# A nanobody against a carrier domain-containing protein

The surface this nanobody covers is a largely nonpolar patch on a carrier domain-containing protein, formed by helices and the loops beside them. All structures and outcomes here are model predictions, and experiments might show something different.

The target: MSLTHGKLIGYLRESLNIAHADSESELFSSGLLDSVSMVNLLAFVEQTTGLAIRAEDVTLENFDTPSRIIRFAEASA

The starting nanobody: EVQLQASGGGLVQAGGSLRLSCAASGSSFTILAMAWYRQSPGKERELVAKSLGGMISYADSVKGRFTISNDAAKNTVDLQMNSLKPEDTAVYYCNAAYRLRGVGFGYIDSVWGQGTQVTVSS

Predicted starting complex, target first:
């Protein structure tokens, strides 16, 4: 199962109502996503990739932008 | 049902400190994220600090003065407020995103605690 920019941006747009996110939009640090939306995003990443995201992996370096999320998912495969 | 209980508010002089605490209770839940908001009379509720896993973010107006910390084993989140200013006067609310254990990933919900008043006198 692979996570693509298209799937991720599509999820942000369609399920989380983030109309103008791109691969470098800061999701958590900018306040673009509230806490529930960010948790739903993490759940989407787990479902799409089959990864078990650990608490210590949930960092700004790994999850604050779509491109960082993709990099994290690829490195963890 | 998950409930949040906020405490630690009070009256303090400018330059002083307070520590707010928010405790989650209920059965069969896991806290995923916690946040502190505040609301002054006549203003909209604003985010103060939020925590999700190792990610922490603060409103610009409180950076360097406020510190959020959590204890997943105790299901608590605290907000240490230092160098308090009259502008920090507000009712402070905690909010949590949680998952019920025994249900799938589609059962993420949120809950608000009751407010705790912080008053900073000049």
């Amino acid at each position: 199962m692979s996570l693509t920019h298209g799937k991720l941006i599509g999820y942000l747009r369609e399920s989380l109502n983030i109309a103008h996110a791109d691969s470098e939009s800061e999701l958590f640090s900018s306040g673009l996503l509230d806490s529930v939306s960010m948790v739903n995003l993490l759940a989407f990443v787990e479902q799409t990739t089959g990864l078990a995201i650990r608490a210590e992996d949930v960092t700004l370096e790994n999850f604050d932008t779509p491109s960082r999320i993709i990099r994290f998912a690829e490195a963890s495969a | 049902e998950v409930q949040l209980q906020a405490s630690g508010g009070g009256l303090v002089q400018a330059g002083g400190s307070l520590r707010l605490s928010c405790a989650a209770s209920g059965s069969s839940f896991t806290i995923l994220a916690m946040a502190w908001y505040r609301q002054s009379p006549g203003k909209e509720r604003e985010l103060v600090a939020k925590s999700l896993g190792g990610m922490i973010s603060y409103a610009d107006s409180v950076k360097g003065r406020f510190t959020i910390s959590n204890d997943a084993a105790k299901n608590t989140v605290d907000l240490q407020m230092n160098s308090l200013k009259p502008e920090d006067t507000a009712v402070y609310y905690c909010n949590a995103a949680y998952r019920l254990r025994g249900v799938g990933f589609g059962y993420i919900d949120s809950v608000w605690g009751q407010g705790t008043q912080v008053t900073v006198s000049s």

Numbering runs sequentially along each chain and follows no antibody scheme. Each variant is built on the baseline, the best design so far, and compared with it.

## CDR2 and CDR3 over the central patch

With p.Ala97Phe in CDR3, would the binder hold the target more firmly? No, less firmly, by prediction. The binder's Ala97 rests against target Ser35 and Val36, whereas the phenylalanine variant cannot be placed reliably. The ring is probably too bulky this close to the helix. Alanine stays.

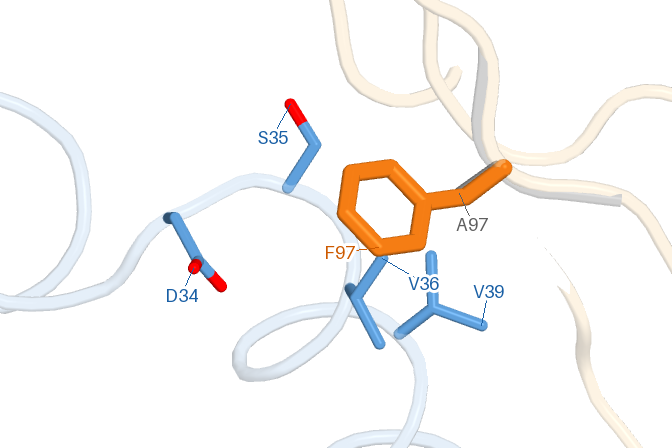
The p.Ala97Phe variant laid onto the baseline pose near target Ser35, Val36 and Val39, with the old side chain gray, the new one orange and target residues blue. In every panel, a dashed line is a polar contact in that particular model; the text follows the consensus of the predictions, so the two can differ.

Should we expect p.Ile56Phe, in CDR2, to improve, impair or maintain binding? It likely maintains it. Either side chain only grazes target Phe28 and Leu60, so the ring appears to find nothing more to grip. The baseline keeps isoleucine.

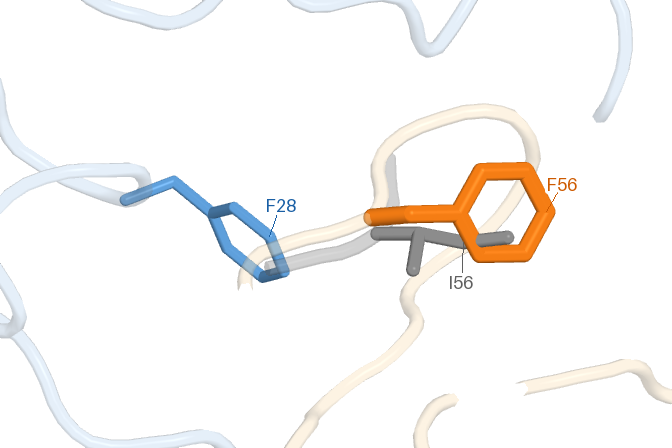
The p.Ile56Phe mutation beside target Phe28.

Does p.Ile108Leu, in CDR3, leave binding unchanged? No, predicted binding goes down. The binder's Ile108 lies against target Val39 and Asn40, but leucine yields no dependable pose. The two are isomers, so where the side chain branches may matter. Isoleucine is retained.

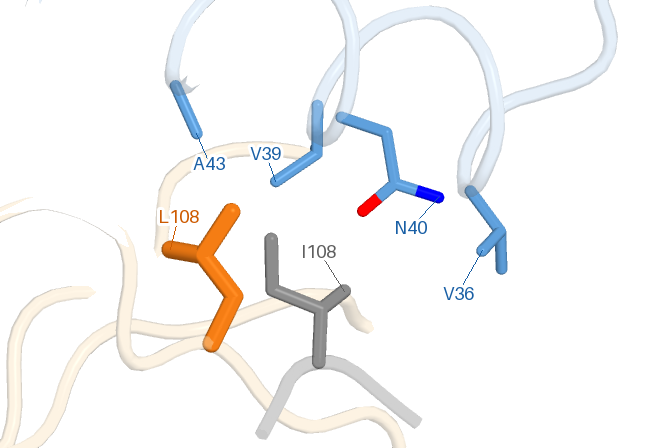
The p.Ile108Leu mutation near target Val36, Val39 and Asn40.

Is p.Met55Glu, in CDR2, an improvement? No, it is a large predicted regression. The binder's Met55 nestles among target Phe28, Met38, Val58, Thr59 and Leu60, and with glutamate the binding arrangement becomes uncertain. Burying a charge in this oily hollow presumably costs too much, and methionine stays.

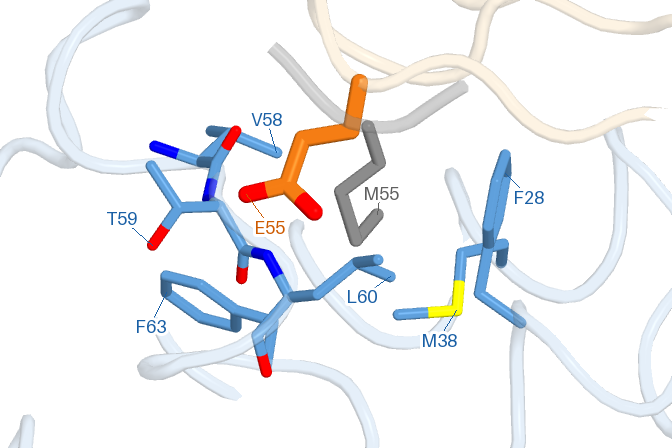
The p.Met55Glu variant laid onto the baseline pose among target Phe28, Met38, Val58 and Leu60.

Is the CDR2 variant p.Leu52Asn a poorer binder than the baseline? Yes, it is predicted to be far poorer. The binder's Leu52 covers target Phe28, Met38 and Val39, while asparagine gives no trustworthy complex. Although similar in size, its amide needs hydrogen-bond partners that these side chains are ill suited to supply. Leucine remains.

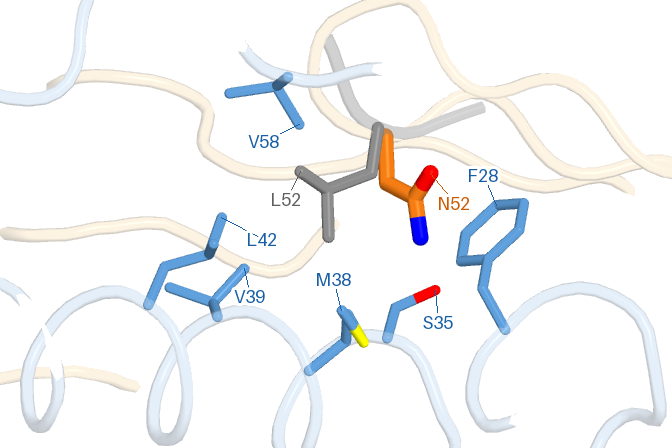
The p.Leu52Asn variant laid onto the baseline pose beside target Phe28, Met38 and Val39.

## Around the edges of the patch

Before we order p.Gly54Leu, in CDR2, should we expect it to hurt binding? No, it is predicted to help greatly. The binder's Gly54 offers only a backbone hydrogen bond to target Val58. Leucine keeps that bond and adds packing against target Glu56 and Thr59. Over in CDR3, the binder's Phe105 gains contact with target Val39 and Leu42 and a backbone hydrogen bond to Glu46, suggesting that the whole nanobody seats better. This variant becomes the baseline.

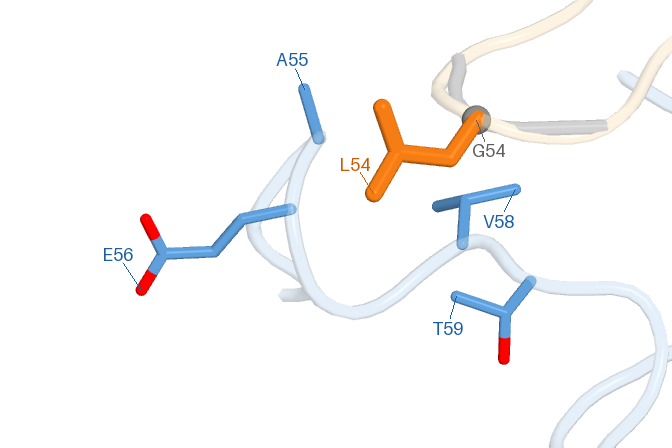
The p.Gly54Leu mutation beside target Glu56, Val58 and Thr59.

Would p.Ile108Met give a firmer hold? No, the modelled hold is much weaker. In this baseline the binder's Ile108 lies on target Val39, and methionine reaches both Val39 and Val36. The contacts do not explain the loss, and isoleucine stays.

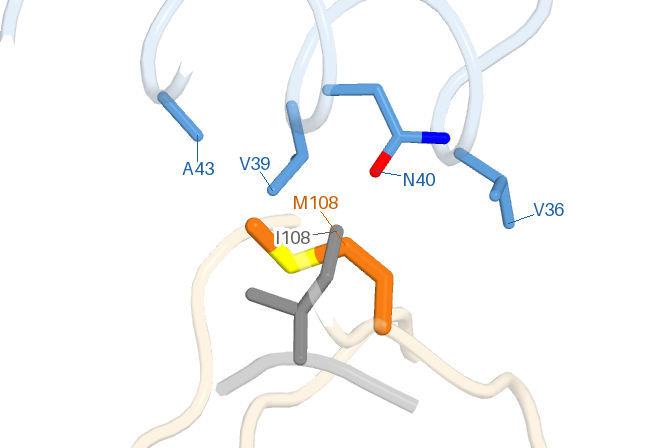
The p.Ile108Met mutation near target Val36 and Val39.

What is our estimate for p.Ala35Asp, in CDR1: better, worse or similar binding? Likely similar. The binder's Ala35 just brushes target Ser35, whereas aspartate forms a hydrogen bond with it. Meanwhile, the binder's Phe105 loses its packing on target Val39, Leu42 and Ala43, which may cancel the gain. The baseline stands.

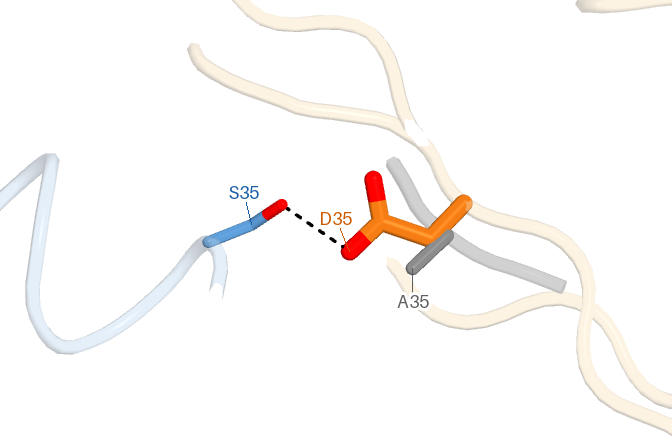
The p.Ala35Asp mutation facing target Ser35.

Is binding unchanged by p.Gly104Pro, in CDR3? No, computed binding falls. The binder's Gly104 skims target Glu46, and proline makes no lasting contact. Its neighbor Phe105 loses target Val39, Leu42 and the backbone bond to Glu46. Proline's rigid ring plausibly prevents the loop shape that presents Phe105, and glycine is kept.

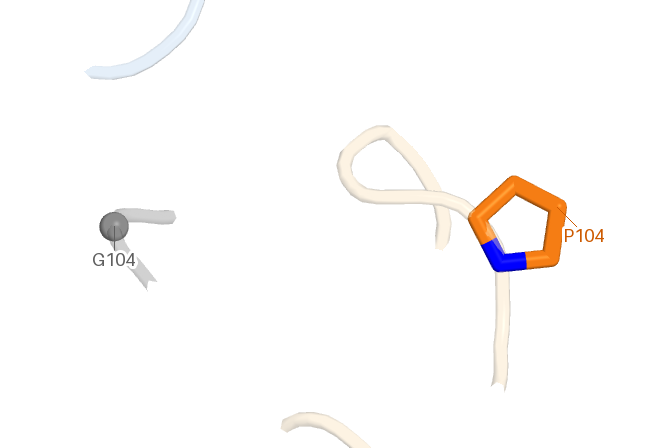
The p.Gly104Pro mutation, with the old binder laid onto the new pose and no target residue near enough to draw.

## Facing the target's Ser35, Val36 and Val39

Does p.Ala35Asp + p.Ala97Ile + p.Ile108Met represent an improvement? Yes, a predicted improvement, and all three mutations enter the baseline. The binder's Asp35 again hydrogen-bonds to target Ser35. Its Ala97 had been only grazing target Val36 and Val39, whereas Ile97 presses against Ser35 and Val36. Met108 takes over isoleucine's contact with target Val39, and the binder's Leu52 loses target Leu42.

Separately, Asp35 is predicted to be neutral and Met108 very harmful. Ile97 may fill space without the bulk of phenylalanine, but it is never tested alone, so the credit belongs to the combination.

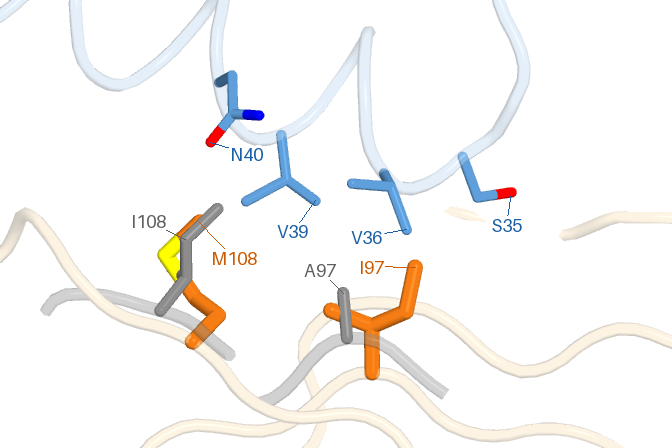
The p.Ile108Met and p.Ala97Ile mutations beside target Ser35, Val36 and Val39.

Is p.Asp35Tyr a poorer binder than this baseline? Yes, much poorer in the prediction. The binder's Asp35 bonds to target Ser35, but tyrosine leaves the pose unresolved. Since alanine and aspartate are both accommodated, crowding is a likelier cause than the lost bond. Aspartate stays.

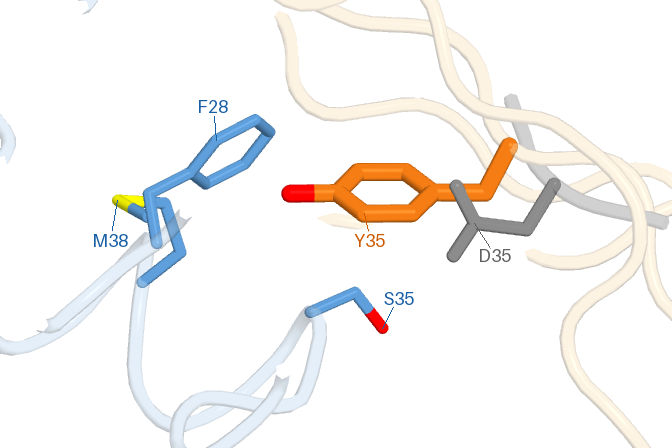
The p.Asp35Tyr mutation near target Phe28, Ser35 and Met38.

If we order p.Leu52Met, will binding suffer? No, it is expected to be essentially neutral. Methionine preserves leucine's contacts with target Phe28, Met38 and Val39 and also reaches Ser35. Either nonpolar chain seems adequate, and the baseline keeps leucine.

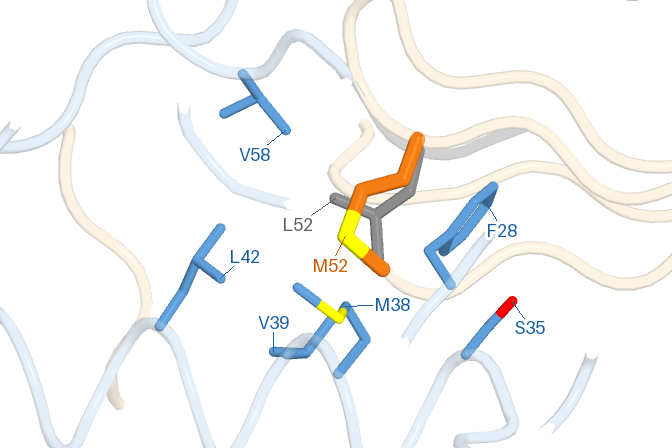
The p.Leu52Met mutation among target Phe28, Ser35, Met38 and Val39.

Would p.Leu52Asn, made on the present baseline, hold the target more firmly? No, far less firmly, the prediction says. Leucine's packing on target Phe28, Met38 and Val39 again gives way to an uncertain pose, so leucine stays. Taken with methionine, this points to a need for nonpolar character more than one exact shape.

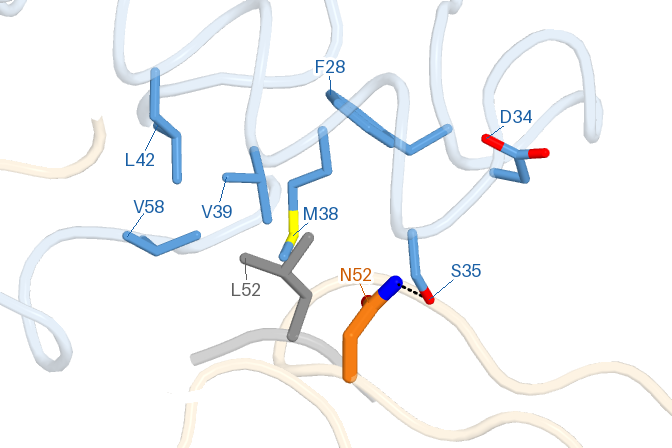
The p.Leu52Asn mutation near target Phe28, Met38 and Val39.

Do we expect p.Ser110Thr, in CDR3, to raise, lower or maintain binding? It likely raises it. The binder's Ser110 has no stable target contact, while threonine lightly touches target Val36, and the binder's Leu52 gains packing on target Ser35. So faint a touch hardly explains the gain, though the branched side chain might steady the loop. Thr110 joins the baseline.

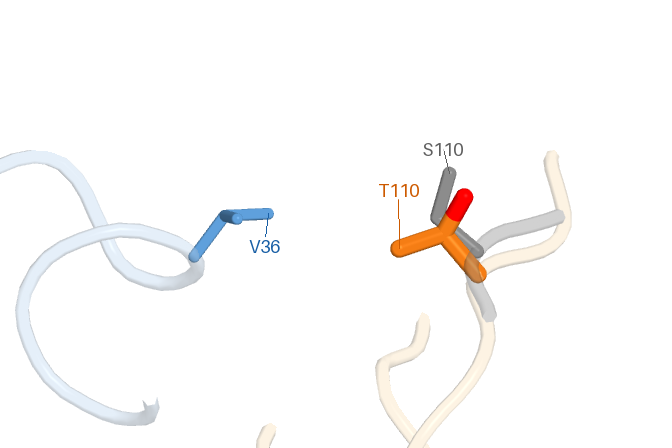
The p.Ser110Thr mutation near target Val36.

## The CDR3 loop and the flanks of CDR2

Does p.Phe105Ile, in CDR3, leave binding as it is? No, predicted binding drops. The binder's Phe105 spans target Val39, Leu42, Ala43, Ile53 and Val58, with a backbone hydrogen bond to Glu46. Isoleucine maintains none of these. Being nonpolar is apparently insufficient without the ring's reach and breadth, and phenylalanine is retained.

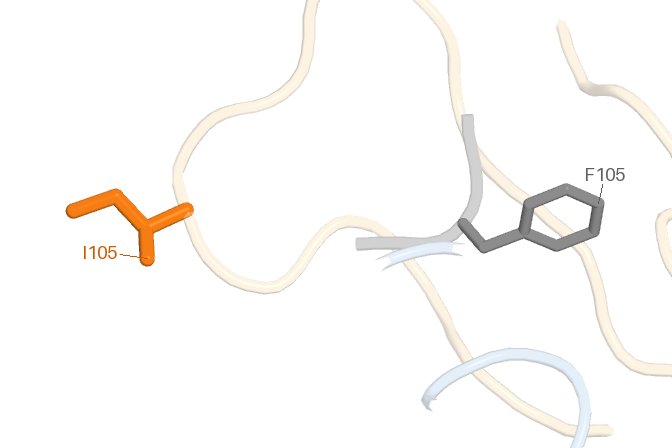
The p.Phe105Ile mutation, with the old binder laid onto the new pose and no target residue within drawing range.

Is p.Met108Asn a step up? No, it is a computed step down. The binder's Met108 sits on target Val39, while asparagine only brushes Val39 and Asn40. The binder's Phe105 also loses target Val39, Ile53 and the bond to Glu46. A short polar group probably covers valine poorly and gives the loop less support. Methionine stays.

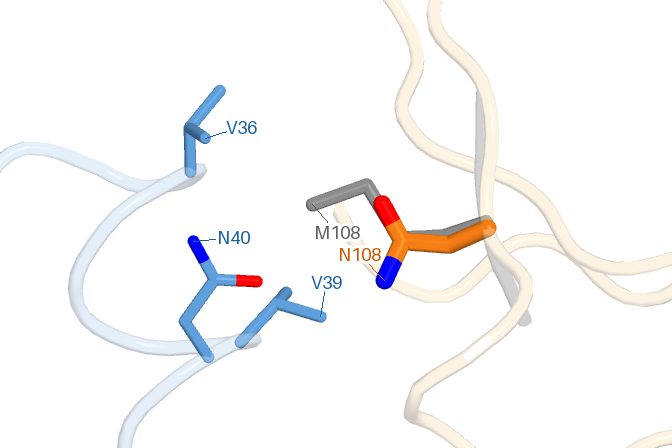
The p.Met108Asn mutation near target Val39 and Asn40.

Does p.Lys50Arg, in CDR2, make a poorer binder? Yes, a poorer one by prediction. The binder's Lys50 leans on target Phe28 and hydrogen-bonds to the backbones of Phe28 and Leu33. Arginine gives up the Phe28 bond while adding packing on target Asp34 and a bond to Ser35.

Elsewhere, the binder's Leu52 loses target Ser35, its Ser57 loses a bond to the backbone of target Ser29, and its Phe105 trades packing on target Val39 for Glu46. The larger charged group seems to disturb the surrounding fit, and lysine remains.

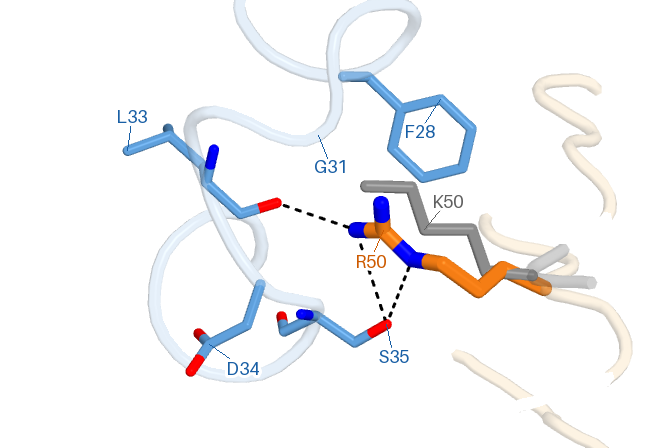
The p.Lys50Arg mutation beside target Phe28, Leu33, Asp34 and Ser35.

Would ordering p.Leu54Gly + p.Ile97Ala + p.Gly104Leu cost us binding? Yes, predicted binding suffers badly, and the baseline stands. The binder's Gly54 keeps the backbone bond to target Val58 but gives up leucine's packing on Glu56 and Thr59. Ala97 loses isoleucine's hold on target Ser35, Val36 and Val39, and Leu104 lacks even glycine's light touch on target Glu46.

The binder's Leu52 also loses target Ser35, its Met55 a backbone bond to target Val58, and its Phe105 target Val39. Undoing Leu54 probably contributes, given its earlier effect alone, but the three mutations cannot be separated here.

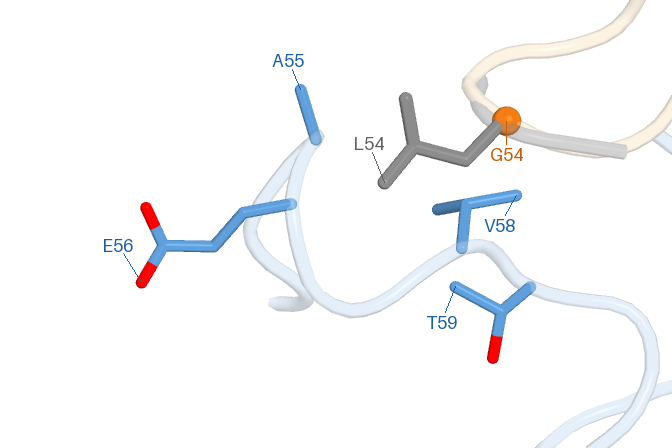
The p.Leu54Gly mutation beside target Glu56, Val58 and Thr59.

## The interface as a whole

The best design carries p.Ala35Asp + p.Gly54Leu + p.Ala97Ile + p.Ile108Met + p.Ser110Thr. It has a confidently modelled interface and is predicted to bind far better than the starting nanobody.

Its sequence: EVQLQASGGGLVQAGGSLRLSCAASGSSFTILAMDWYRQSPGKERELVAKSLGLMISYADSVKGRFTISNDAAKNTVDLQMNSLKPEDTAVYYCNAIYRLRGVGFGYMDTVWGQGTQVTVSS

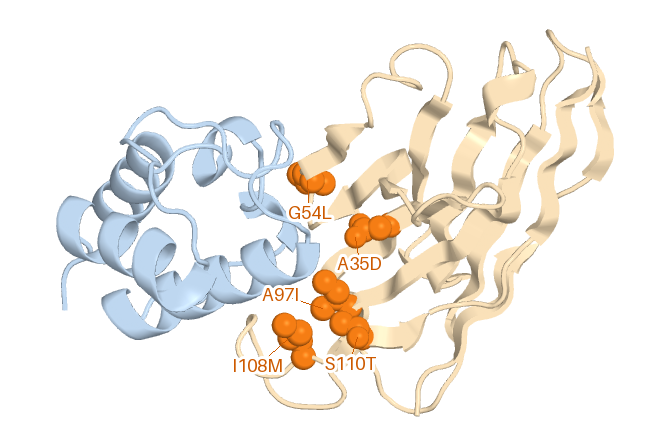
The whole final complex, with the target pale blue, the binder pale orange and side chains that differ from the start as orange spheres.

What does this target want? The predictions favor nonpolar cover around its Phe28, Met38 and Val39, supplied by leucine or methionine at binder position 52 and methionine at 55. They favor leucine at binder position 54, against target Glu56 and Thr59, and phenylalanine at 105, preceded by a flexible glycine. Lysine at binder position 50 suits the target's loop backbone better than arginine does.

Along the target helix bearing Ser35, the binder's Asp35, Ile97 and Met108 are favored as a set, with Thr110 a further gain. The preference at 108 depends on its surroundings, and an added contact alone guarantees nothing. The predictions argue against polar or charged replacements at binder positions 52, 55 and 108, aromatic bulk at 35 and 97, and proline at 104.